Mutating an antibody Fv against a bacterial four helix bundle protein

The target was a bacterial four helix bundle protein: MRDFRSLDVWRKSHALTLQIHRLTEAFPKAESAGLGGTMRRWSANMTMKIAEACGRDTPFDYVASLRQSRGFATELEYQLLLARDLTFLVEGSYDPIQNDLVEVRKMLTGLIRSQAV

The starting Fv, with its heavy (HC) and light (LC) chains each numbered sequentially, was: VH: DVQLQESGPSLVKPSQTLSLTCSVTGDSITRGDWSWIRKFPGNRLEYMGYVNYVGNTYYNPSLKSRISITRDTSKNQYYLDLNSVTTEDTATYYCANLNKGYWGQGTLVTVSA VL: DIVLTQSPATLSVTPGNSVSLSCRASQSVFTLLHWYQQKSHESPRLLIKAATTLESGIPSRFSGSGSGTDFTLSINSVETEDFGMYFCQQSYVNPITFGGGTKLEIK

Predicted starting complex, target first:
Amino acid sequence: MRDFRSLDVWRKSHALTLQIHRLTEAFPKAESAGLGGTMRRWSANMTMKIAEACGRDTPFDYVASLRQSRGFATELEYQLLLARDLTFLVEGSYDPIQNDLVEVRKMLTGLIRSQAV
Amino acid sequence: DVQLQESGPSLVKPSQTLSLTCSVTGDSITRGDWSWIRKFPGNRLEYMGYVNYVGNTYYNPSLKSRISITRDTSKNQYYLDLNSVTTEDTATYYCANLNKGYWGQGTLVTVSA
Amino acid sequence: DIVLTQSPATLSVTPGNSVSLSCRASQSVFTLLHWYQQKSHESPRLLIKAATTLESGIPSRFSGSGSGTDFTLSINSVETEDFGMYFCQQSYVNPITFGGGTKLEIK
């Protein structure tokens, strides 16, 4: 059984989950419970699916869990864009978080491809 | 090279609207967030608000009933309107993109009868 | 609003000596604190981004440290062009706020 803590994608995804929690705490109060809550759940699910993958028995199931993680990452990317467009974000905060999220999605894609399924 | 340049009147009478233009060259205002910041006598800086890449705005609550930020993407300009000014609005006004570290040179606006 | 308190208000230094400027936030801003220099009749110039990252073109004698609520800007071997005002700015929560500034002047 793989240790998810040893995966670079998990470390970066976990750090991003923590950043999303901090970011959404700074939203306007009503929005922190709404879109902010959704973003916290999706970021946590993205990271949890990487951990789930490490507990799977077959390469097929491993990749299936990683694809679910990437699905959450893609939806989180939209949620972040929405937060920017609604001006919930502080000036200039979008780009660095977006870059980190894109990196996680790229790392998931590369890891999925390395399994040749 | 990116340049931001403020323009507008240097003297405005109380109760009137202060109107400024920021002209941006070397980058597009459709990319990123573009802000107005003012510096009062005595060196206090106040963040006024921004317009984002789709034209939506955030305003500092301290100003929200008086402030309007708009833009014209065809001219690559964005604008500040501050209504009902008083002498306490006398300040140097800067346009900026804080994420990229761009600042205009600033323009002093004096509010006086 | 997050209040940023800078100290000292004025710092007199002989060129060649080193100084440290303090910025304290009223609540945690994590590492989302930035340092600016502003000389007379000029616009602010970004020196340090995200507490510790030196901006391109800024001399290596400038450095930043801290996280959370306590932040420091250090200038090693102050030069005559370094005199002026220094501001901290947080970007964690709206509205963005600035510190009251530290004036660095010749002793």
């Amino acid at each position: 059984m793989r240790d998810f803590r040893s995966l670079d994608v998990w470390r970066k995804s976990h750090a991003l989950t923590l950043q999303i929690h901090r970011l959404t705490e700074a939203f306007p109060k009503a929005e922190s419970a709404g879109l902010g809550g959704t973003m916290r759940r999706w970021s946590a699910n993205m990271t949890m699916k990487i951990a789930e993958a490490c507990g799977r028995d077959t390469p097929f199931d491993y990749v299936a869990s990683l694809r679910q993680s990437r699905g959450f990452a893609t939806e989180l990317e939209y949620q972040l864009l929405l937060a920017r467009d609604l001006t919930f974000l502080v000036e200039g905060s979008y780009d660095p978080i977006q870059n980190d999220l894109v990196e996680v999605r790229k790392m998931l894609t590369g890891l999925i491809r390395s399994q040749a399924v | 090279d990116v340049q931001l340049q403020e323009s507008g009147p240097s003297l405005v009478k109380p109760s009137q609207t202060l109107s400024l233009t920021c002209s941006v060259t070397g980058d597009s205002i459709t990319r990123g967030d573009w802000s107005w910041i003012r510096k009062f006598p005595g060196n206090r800086l106040e963040y006024m608000g921004y317009v984002n890449y789709v034209g939506n705005t955030y305003y500092n609550p301290s100003l929200k009933s008086r402030i309007s930020i708009t833009r014209d993407t065809s001219k690559n300009q964005y604008y500040l309107d501050l209504n009902s000014v008083t002498t306490e609005d006398t300040a140097t006004y800067y346009c900026a993109n804080l994420n990229k570290g761009y600042w205009g040179q600033g323009t002093l606006v004096t509010v006086s009868a | 609003d997050i209040v940023l308190t800078q100290s000292p208000a004025t710092l007199s230094v002989t060129p060649g000596n080193s100084v440290s400027l303090s910025c304290r936030a009223s609540q945690s801003v994590f590492t989302l604190l930035h340092w600016y220099q502003q000389k007379s009749h000029e616009s602010p110039r970004l020196l340090i981004k995200a507490a510790t990252t030196l901006e391109s073109g800024i001399p290596s004698r400038f450095s930043g440290s801290g996280s959370g609520t306590d932040f420091t800007l250090s200038i090693n071997s102050v030069e005559t062009e370094d005199f002026g005002m220094y501001f901290c700015q947080q970007s964690y929560v709206n509205p963005i706020t600035f510190g009251g500034g530290t004036k660095l002047e010749i002793k």

All structures and changes in binding were predicted computationally, and none was confirmed by measurement.

The LC Asn94→Tyr variant's predicted affinity for the target decreased. In CDR-L3, asparagine had rested against target Val90. Tyrosine kept that contact, added Leu89 and hydrogen-bonded to the backbone of target Leu89 and Glu91. The richer contacts did not explain the loss, and the starting design remained the incumbent.

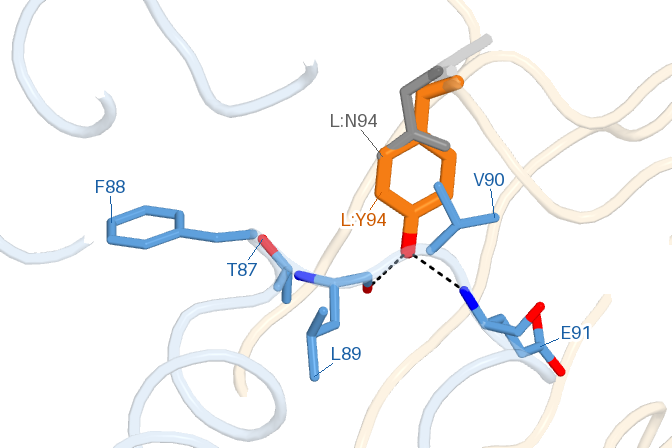
LC Asn94→Tyr beside target Thr87 to Glu91, with the old side chain gray, the new one orange and target residues blue. Dashes in these pictures mark polar contacts in a single prediction; only those that persist from model to model count as bonds in the text.

HC Asn56→Thr also came out down in predicted affinity. This CDR-H2 asparagine had hydrogen-bonded to the backbone of target Asp85, whereas the shorter threonine only grazed Asp85 and Thr87. Losing that bond in this setting was the likely cost.

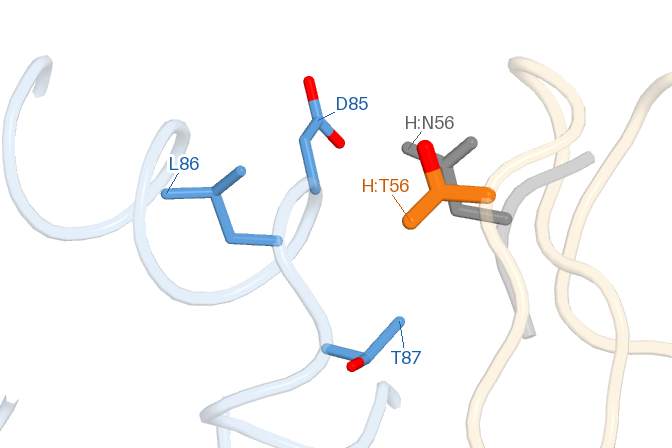
HC Asn56→Thr beside target Asp85, Leu86 and Thr87.

The predicted affinity conferred by HC Tyr53→Lys with Tyr58→Gln roughly equalled that of the incumbent, which stayed. Tyr53 had lain against target Arg84 and Asp85, hydrogen-bonding to the latter. Lysine kept only Arg84, bringing like charges together. Gln58 bonded to the target's Thr87 backbone and met Val90, where tyrosine had made little contact, so gains and losses may have cancelled.

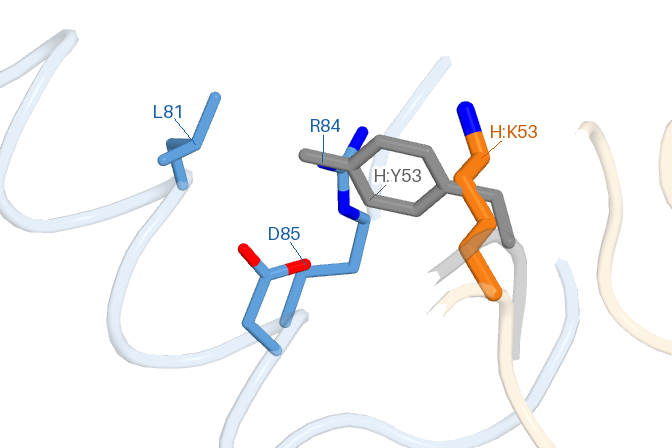
HC Tyr53→Lys near target Leu81, Arg84 and Asp85.

With HC Tyr53→Phe and Val54→Ile, predicted affinity fell sharply. Lacking the hydroxyl, Phe53 still touched target Asp85 but lost the hydrogen bond and the Arg84 contact. Ile54, like valine, only brushed Asp85, and LC Val93 left target Ala26. Purely nonpolar groups may have suited this charged patch poorly, though neither mutation was tested alone.

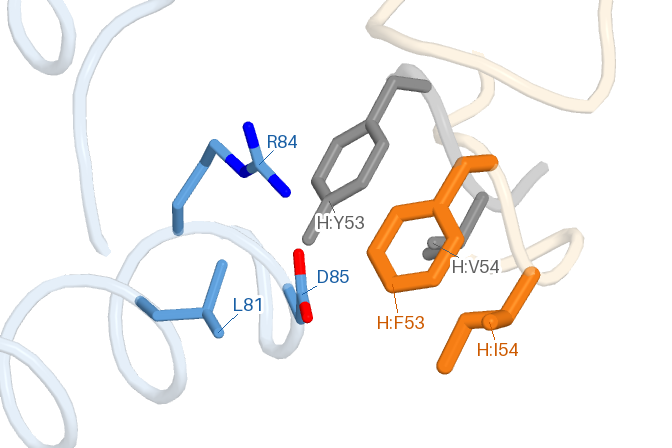
HC Tyr53→Phe and Val54→Ile near target Arg84 and Asp85.

LC Leu32→Gln with Ser91→Glu registered a rise in predicted affinity and became the incumbent. Leu32 in CDR-L1 had made no steady contact, and Ser91 in CDR-L3 had scarcely reached target Val90. Both new side chains lay against target Gly92 and hydrogen-bonded to its backbone, and LC Glu91 also covered Val90. Glycine leaves its backbone accessible, which plausibly suited these long polar residues.

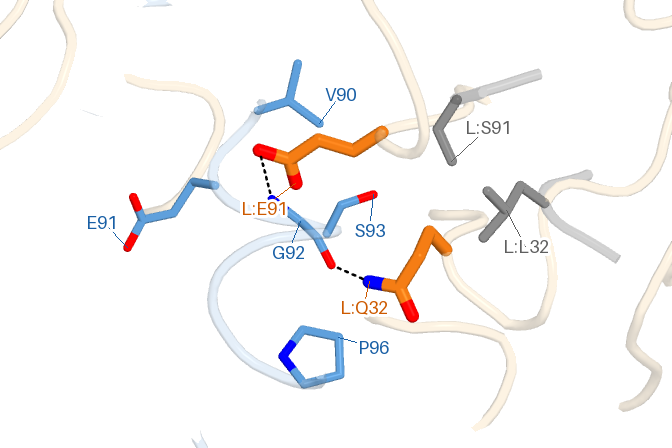
LC Leu32→Gln and Ser91→Glu around target Val90, Gly92 and Ser93.

The predicted affinity conferred by HC Asn56→His and Tyr58→Asp with LC Val93→Ala and Asn94→Lys trailed the incumbent's by a wide margin. His56 and Lys94 preserved the backbone bonds to target Asp85 and Thr87, respectively. However, Asp58 gave up close packing on target Thr87, Ala93 lost target Ala26, and LC Glu91 lost its Gly92 bond. These losses apparently outweighed new HC contacts with target Glu91.

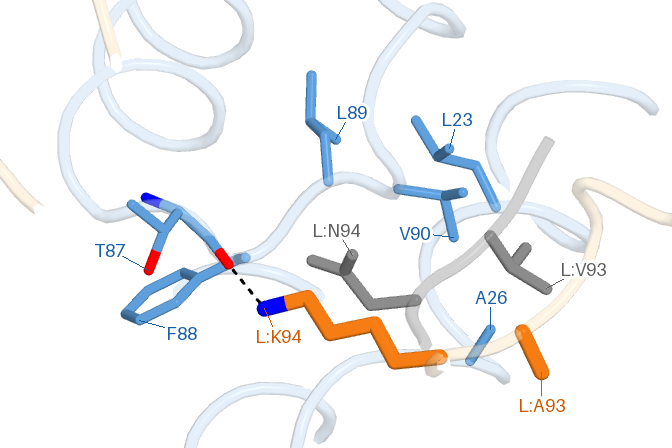
LC Val93→Ala and Asn94→Lys near target Ala26, Thr87 and Val90.

The HC Thr57→Ser variant's predicted affinity was about maintained, and the incumbent stayed. Both residues only skimmed target Thr87, so the missing methyl group probably mattered little.

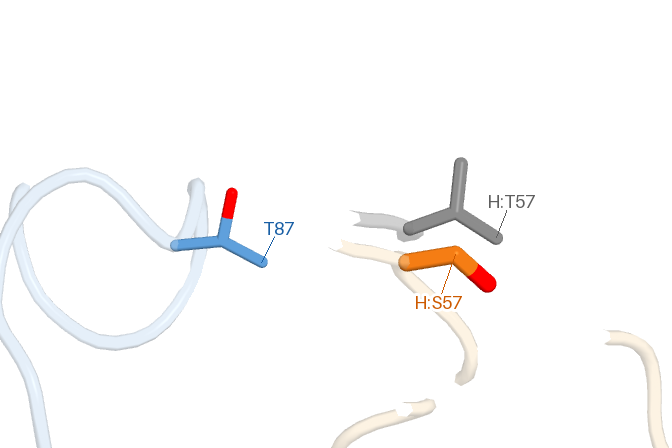
HC Thr57→Ser beside target Thr87.

LC Phe30→Trp came out up in predicted affinity and was carried forward. In the incumbent, this CDR-L1 phenylalanine had hardly touched target Gln19 and Arg22. The larger indole settled against target Gln19, Pro96 and Ile97, while LC Tyr92 gained a hydrogen bond to Gln19. Tryptophan seemed broad enough to span these helical residues and bury their nonpolar surface.

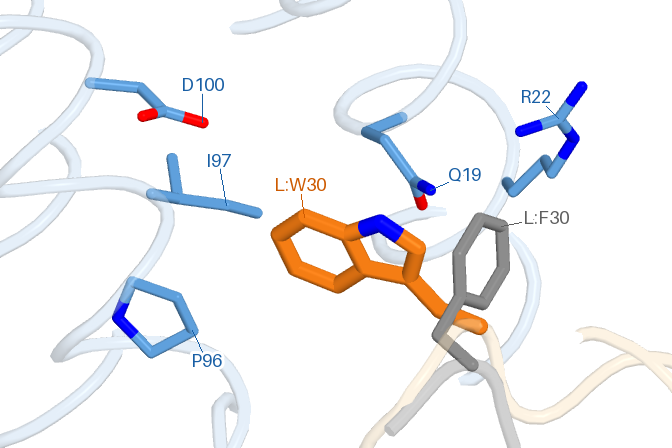
LC Phe30→Trp among target Gln19, Arg22, Pro96 and Ile97.

The predicted affinity conferred by HC Asn56→Thr with LC Asn94→Tyr lay far below the incumbent's. Thr56 again lost the target Asp85 backbone bond. Tyr94 spread along target Thr87 to Val90 but gave up the Thr87 backbone bond that asparagine made in the incumbent. Extra packing apparently could not replace these polar anchors.

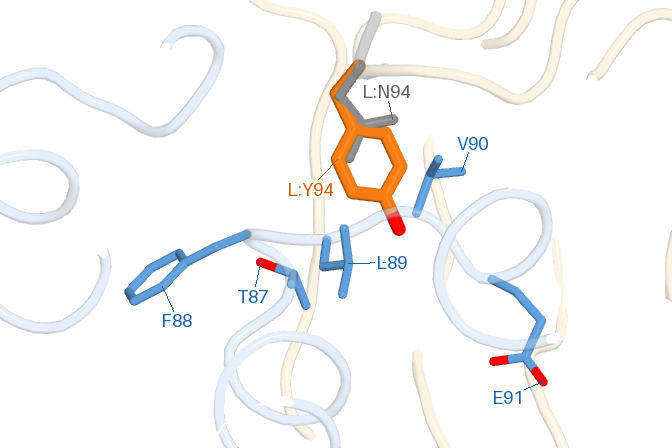
LC Asn94→Tyr along target Thr87, Phe88, Leu89 and Val90.

For the variant combining HC Tyr50→Thr, Tyr53→Arg, Asn56→Thr and Tyr58→His, predicted affinity increased, making it the incumbent. Thr50 withdrew from target Thr87, while His58 retained tyrosine's contact there. Arg53 stayed against target Arg84 despite their like charges and traded the Asp85 contacts for a salt bridge to target Glu91. This time Thr56 kept the Asp85 backbone bond and also nestled against target Leu86 and Thr87. Removing the bulky Tyr50 may have let CDR-H2 reseat, but no single mutation could be credited.

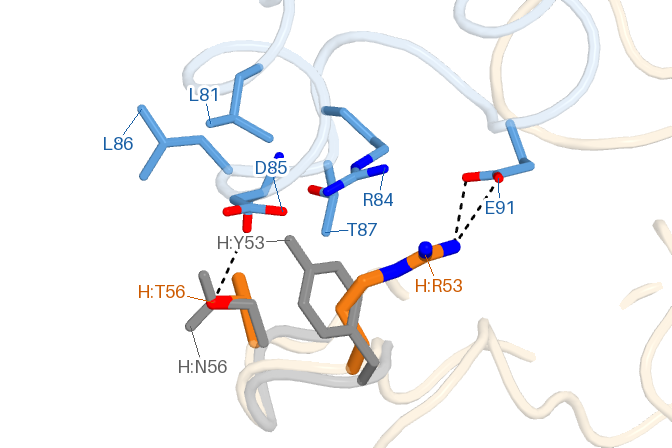
HC Tyr53→Arg and Asn56→Thr near target Arg84 to Thr87 and Glu91.

HC Arg53→Ala with Val54→Tyr registered a steep drop in predicted affinity. Alanine lost both the Arg84 packing and the salt bridge to target Glu91, while Tyr54 merely kept valine's contact with target Asp85. HC Thr56 also lost its backbone bond, suggesting that the loop's contacts depended on one another.

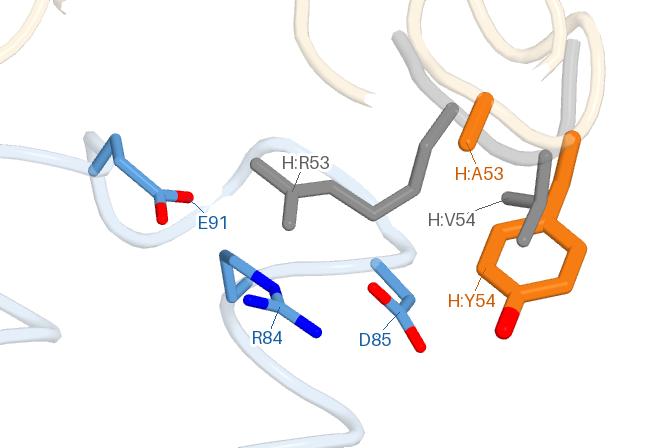
HC Arg53→Ala and Val54→Tyr near target Arg84, Asp85 and Glu91.

The predicted affinity conferred by HC Asn99→Tyr with LC Trp30→Phe, Tyr92→Gly and Asn94→Arg fell far short of the incumbent's. In CDR-H3, Tyr99 extended asparagine's contact with target Glu91 to Gly92 and Asp95, and Arg94 still bonded to target Thr87. But Phe30 exchanged tryptophan's patch for target Arg22, and Gly92 in the LC lost tyrosine's hold on target Gln19, Leu23 and Ser93. The bonds to target Gly92 also disappeared, so the LC losses probably dominated.

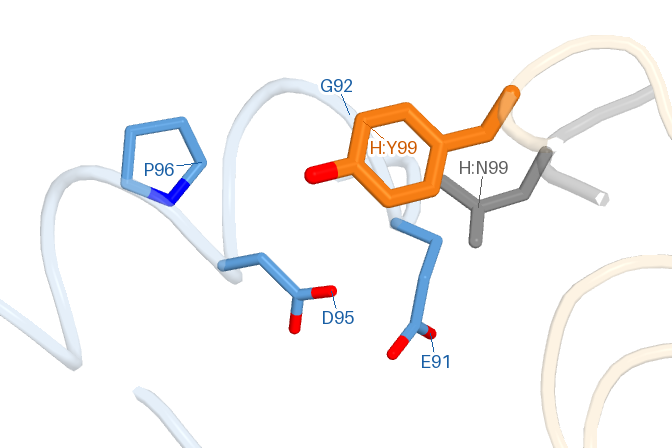
HC Asn99→Tyr near target Glu91, Gly92, Asp95 and Pro96.

With HC Val54→Ile, Thr56→Phe and His58→Tyr plus LC Gln32→Leu, predicted affinity decreased greatly. Ile54 still met target Asp85, and Tyr58 added target Val90 to Thr87. Phe56 and Leu32 stayed in contact, but their nonpolar side chains could not hydrogen-bond to the backbone of target Asp85 and Gly92, respectively. LC Tyr92 lost its Gln19 bond too. Trading hydrogen bonds for bulk was the likely problem.

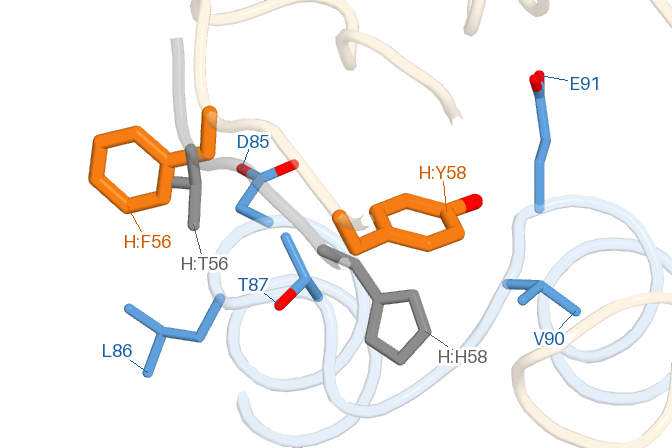
HC Thr56→Phe and His58→Tyr near target Asp85, Leu86, Thr87 and Val90.

HC Arg53→Leu with Asn99→Gly came out far down in predicted affinity. Leucine kept the packing on target Arg84 but could form no salt bridge, and glycine lost asparagine's contact with target Glu91. That acid thus lost its partners and now lay near LC Glu91, which presumably repelled it.

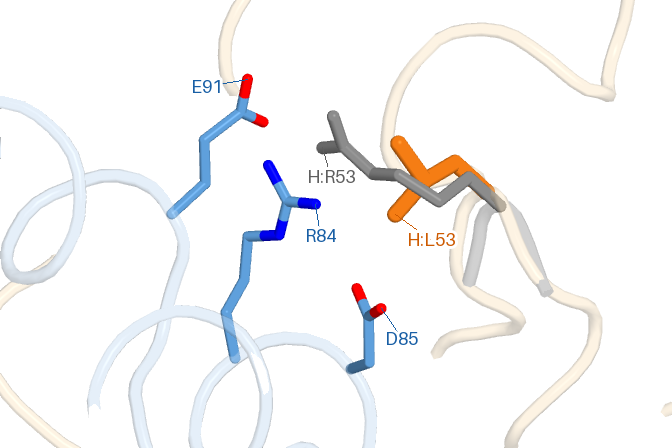
HC Arg53→Leu near target Arg84, Asp85 and Glu91.

The predicted affinity conferred by LC Glu91→Ser trailed the incumbent's. Serine made a main-chain bond to target Ser93 but lost glutamate's packing on Val90 and Gly92 and its Gly92 backbone bond. This lone reversion suggested that the glutamate contributed in its own right.

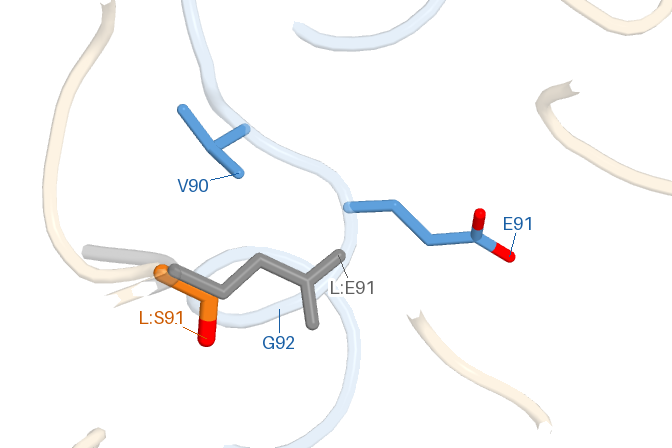
LC Glu91→Ser beside target Val90, Glu91 and Gly92.

The LC Trp30→Ile variant's predicted affinity decreased. Isoleucine only grazed target Gln19 and left Pro96 and Ile97, and LC Tyr92 lost its Gln19 bond. As with phenylalanine, hydrophobicity without the indole's reach seemed insufficient.

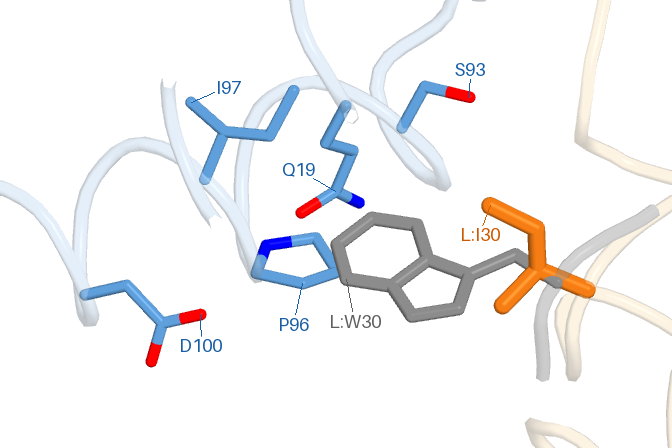
LC Trp30→Ile near target Gln19, Pro96 and Ile97.

HC Arg53→Ser with LC Glu91→Asp registered a fall in predicted affinity. Ser53 lost the salt bridge and scarcely touched target Arg84 and Asp85. Asp91 kept glutamate's charge yet behaved like serine there, bonding through its main chain to target Ser93 and losing Val90 and Gly92. Length therefore appeared to matter at LC position 91, although the two mutations' effects could not be separated.

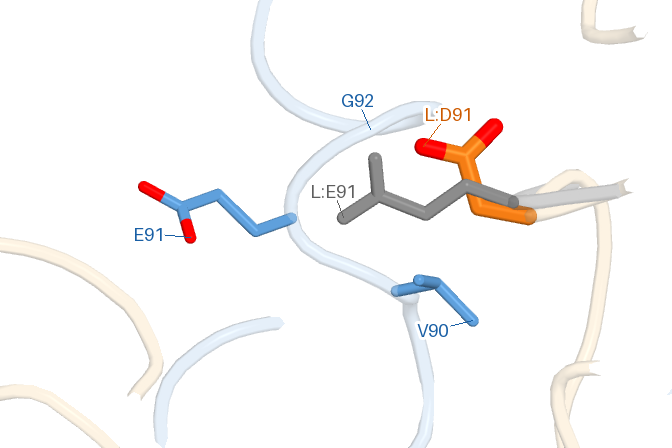
LC Glu91→Asp beside target Val90, Glu91 and Gly92.

The best design overall carried HC Tyr50→Thr, Tyr53→Arg, Asn56→Thr and Tyr58→His with LC Phe30→Trp, Leu32→Gln and Ser91→Glu. Its interface was modelled with confidence, and its predicted affinity was far above the start's. Its sequence was: VH: DVQLQESGPSLVKPSQTLSLTCSVTGDSITRGDWSWIRKFPGNRLEYMGTVNRVGTTHYNPSLKSRISITRDTSKNQYYLDLNSVTTEDTATYYCANLNKGYWGQGTLVTVSA VL: DIVLTQSPATLSVTPGNSVSLSCRASQSVWTQLHWYQQKSHESPRLLIKAATTLESGIPSRFSGSGSGTDFTLSINSVETEDFGMYFCQQEYVNPITFGGGTKLEIK

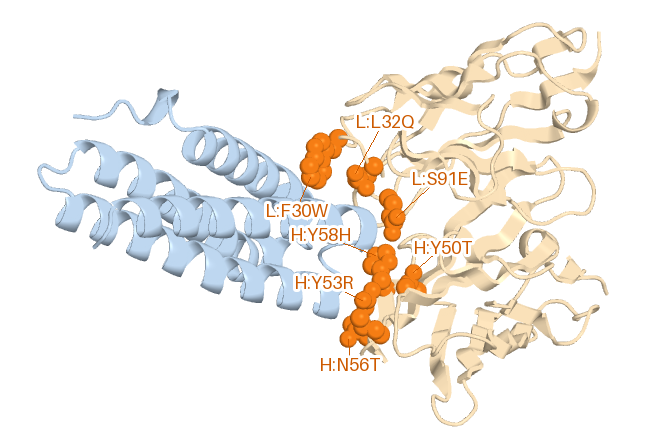
The final complex, with the target pale blue, the binder pale orange and side chains that differ from the start as orange spheres.

For this target, the predictions favored polar side chains that reach exposed backbone, supported by well-placed packing. In the LC, that meant tryptophan at 30 across target Gln19, Pro96 and Ile97, and the long Gln32 and Glu91 at target Gly92, with the best evidence for the tryptophan and glutamate. The best design also kept LC Tyr92 against target Gln19 and Leu23, Val93 on Ala26, and Asn94 bonded to the Thr87 backbone.

In the HC, the favored combination placed Arg53 and Asn99 at target Glu91, Asn52 and Thr56 on the Asp85 backbone, and His58 against Thr87, alongside a small Thr50. Threonine at 56 was favored only in that remodelled loop. The predictions argued against shortening LC 30 or 91, placing tyrosine at LC 94, and accepting combinations that left HC 53 or 56 nonpolar, even when packing was gained elsewhere.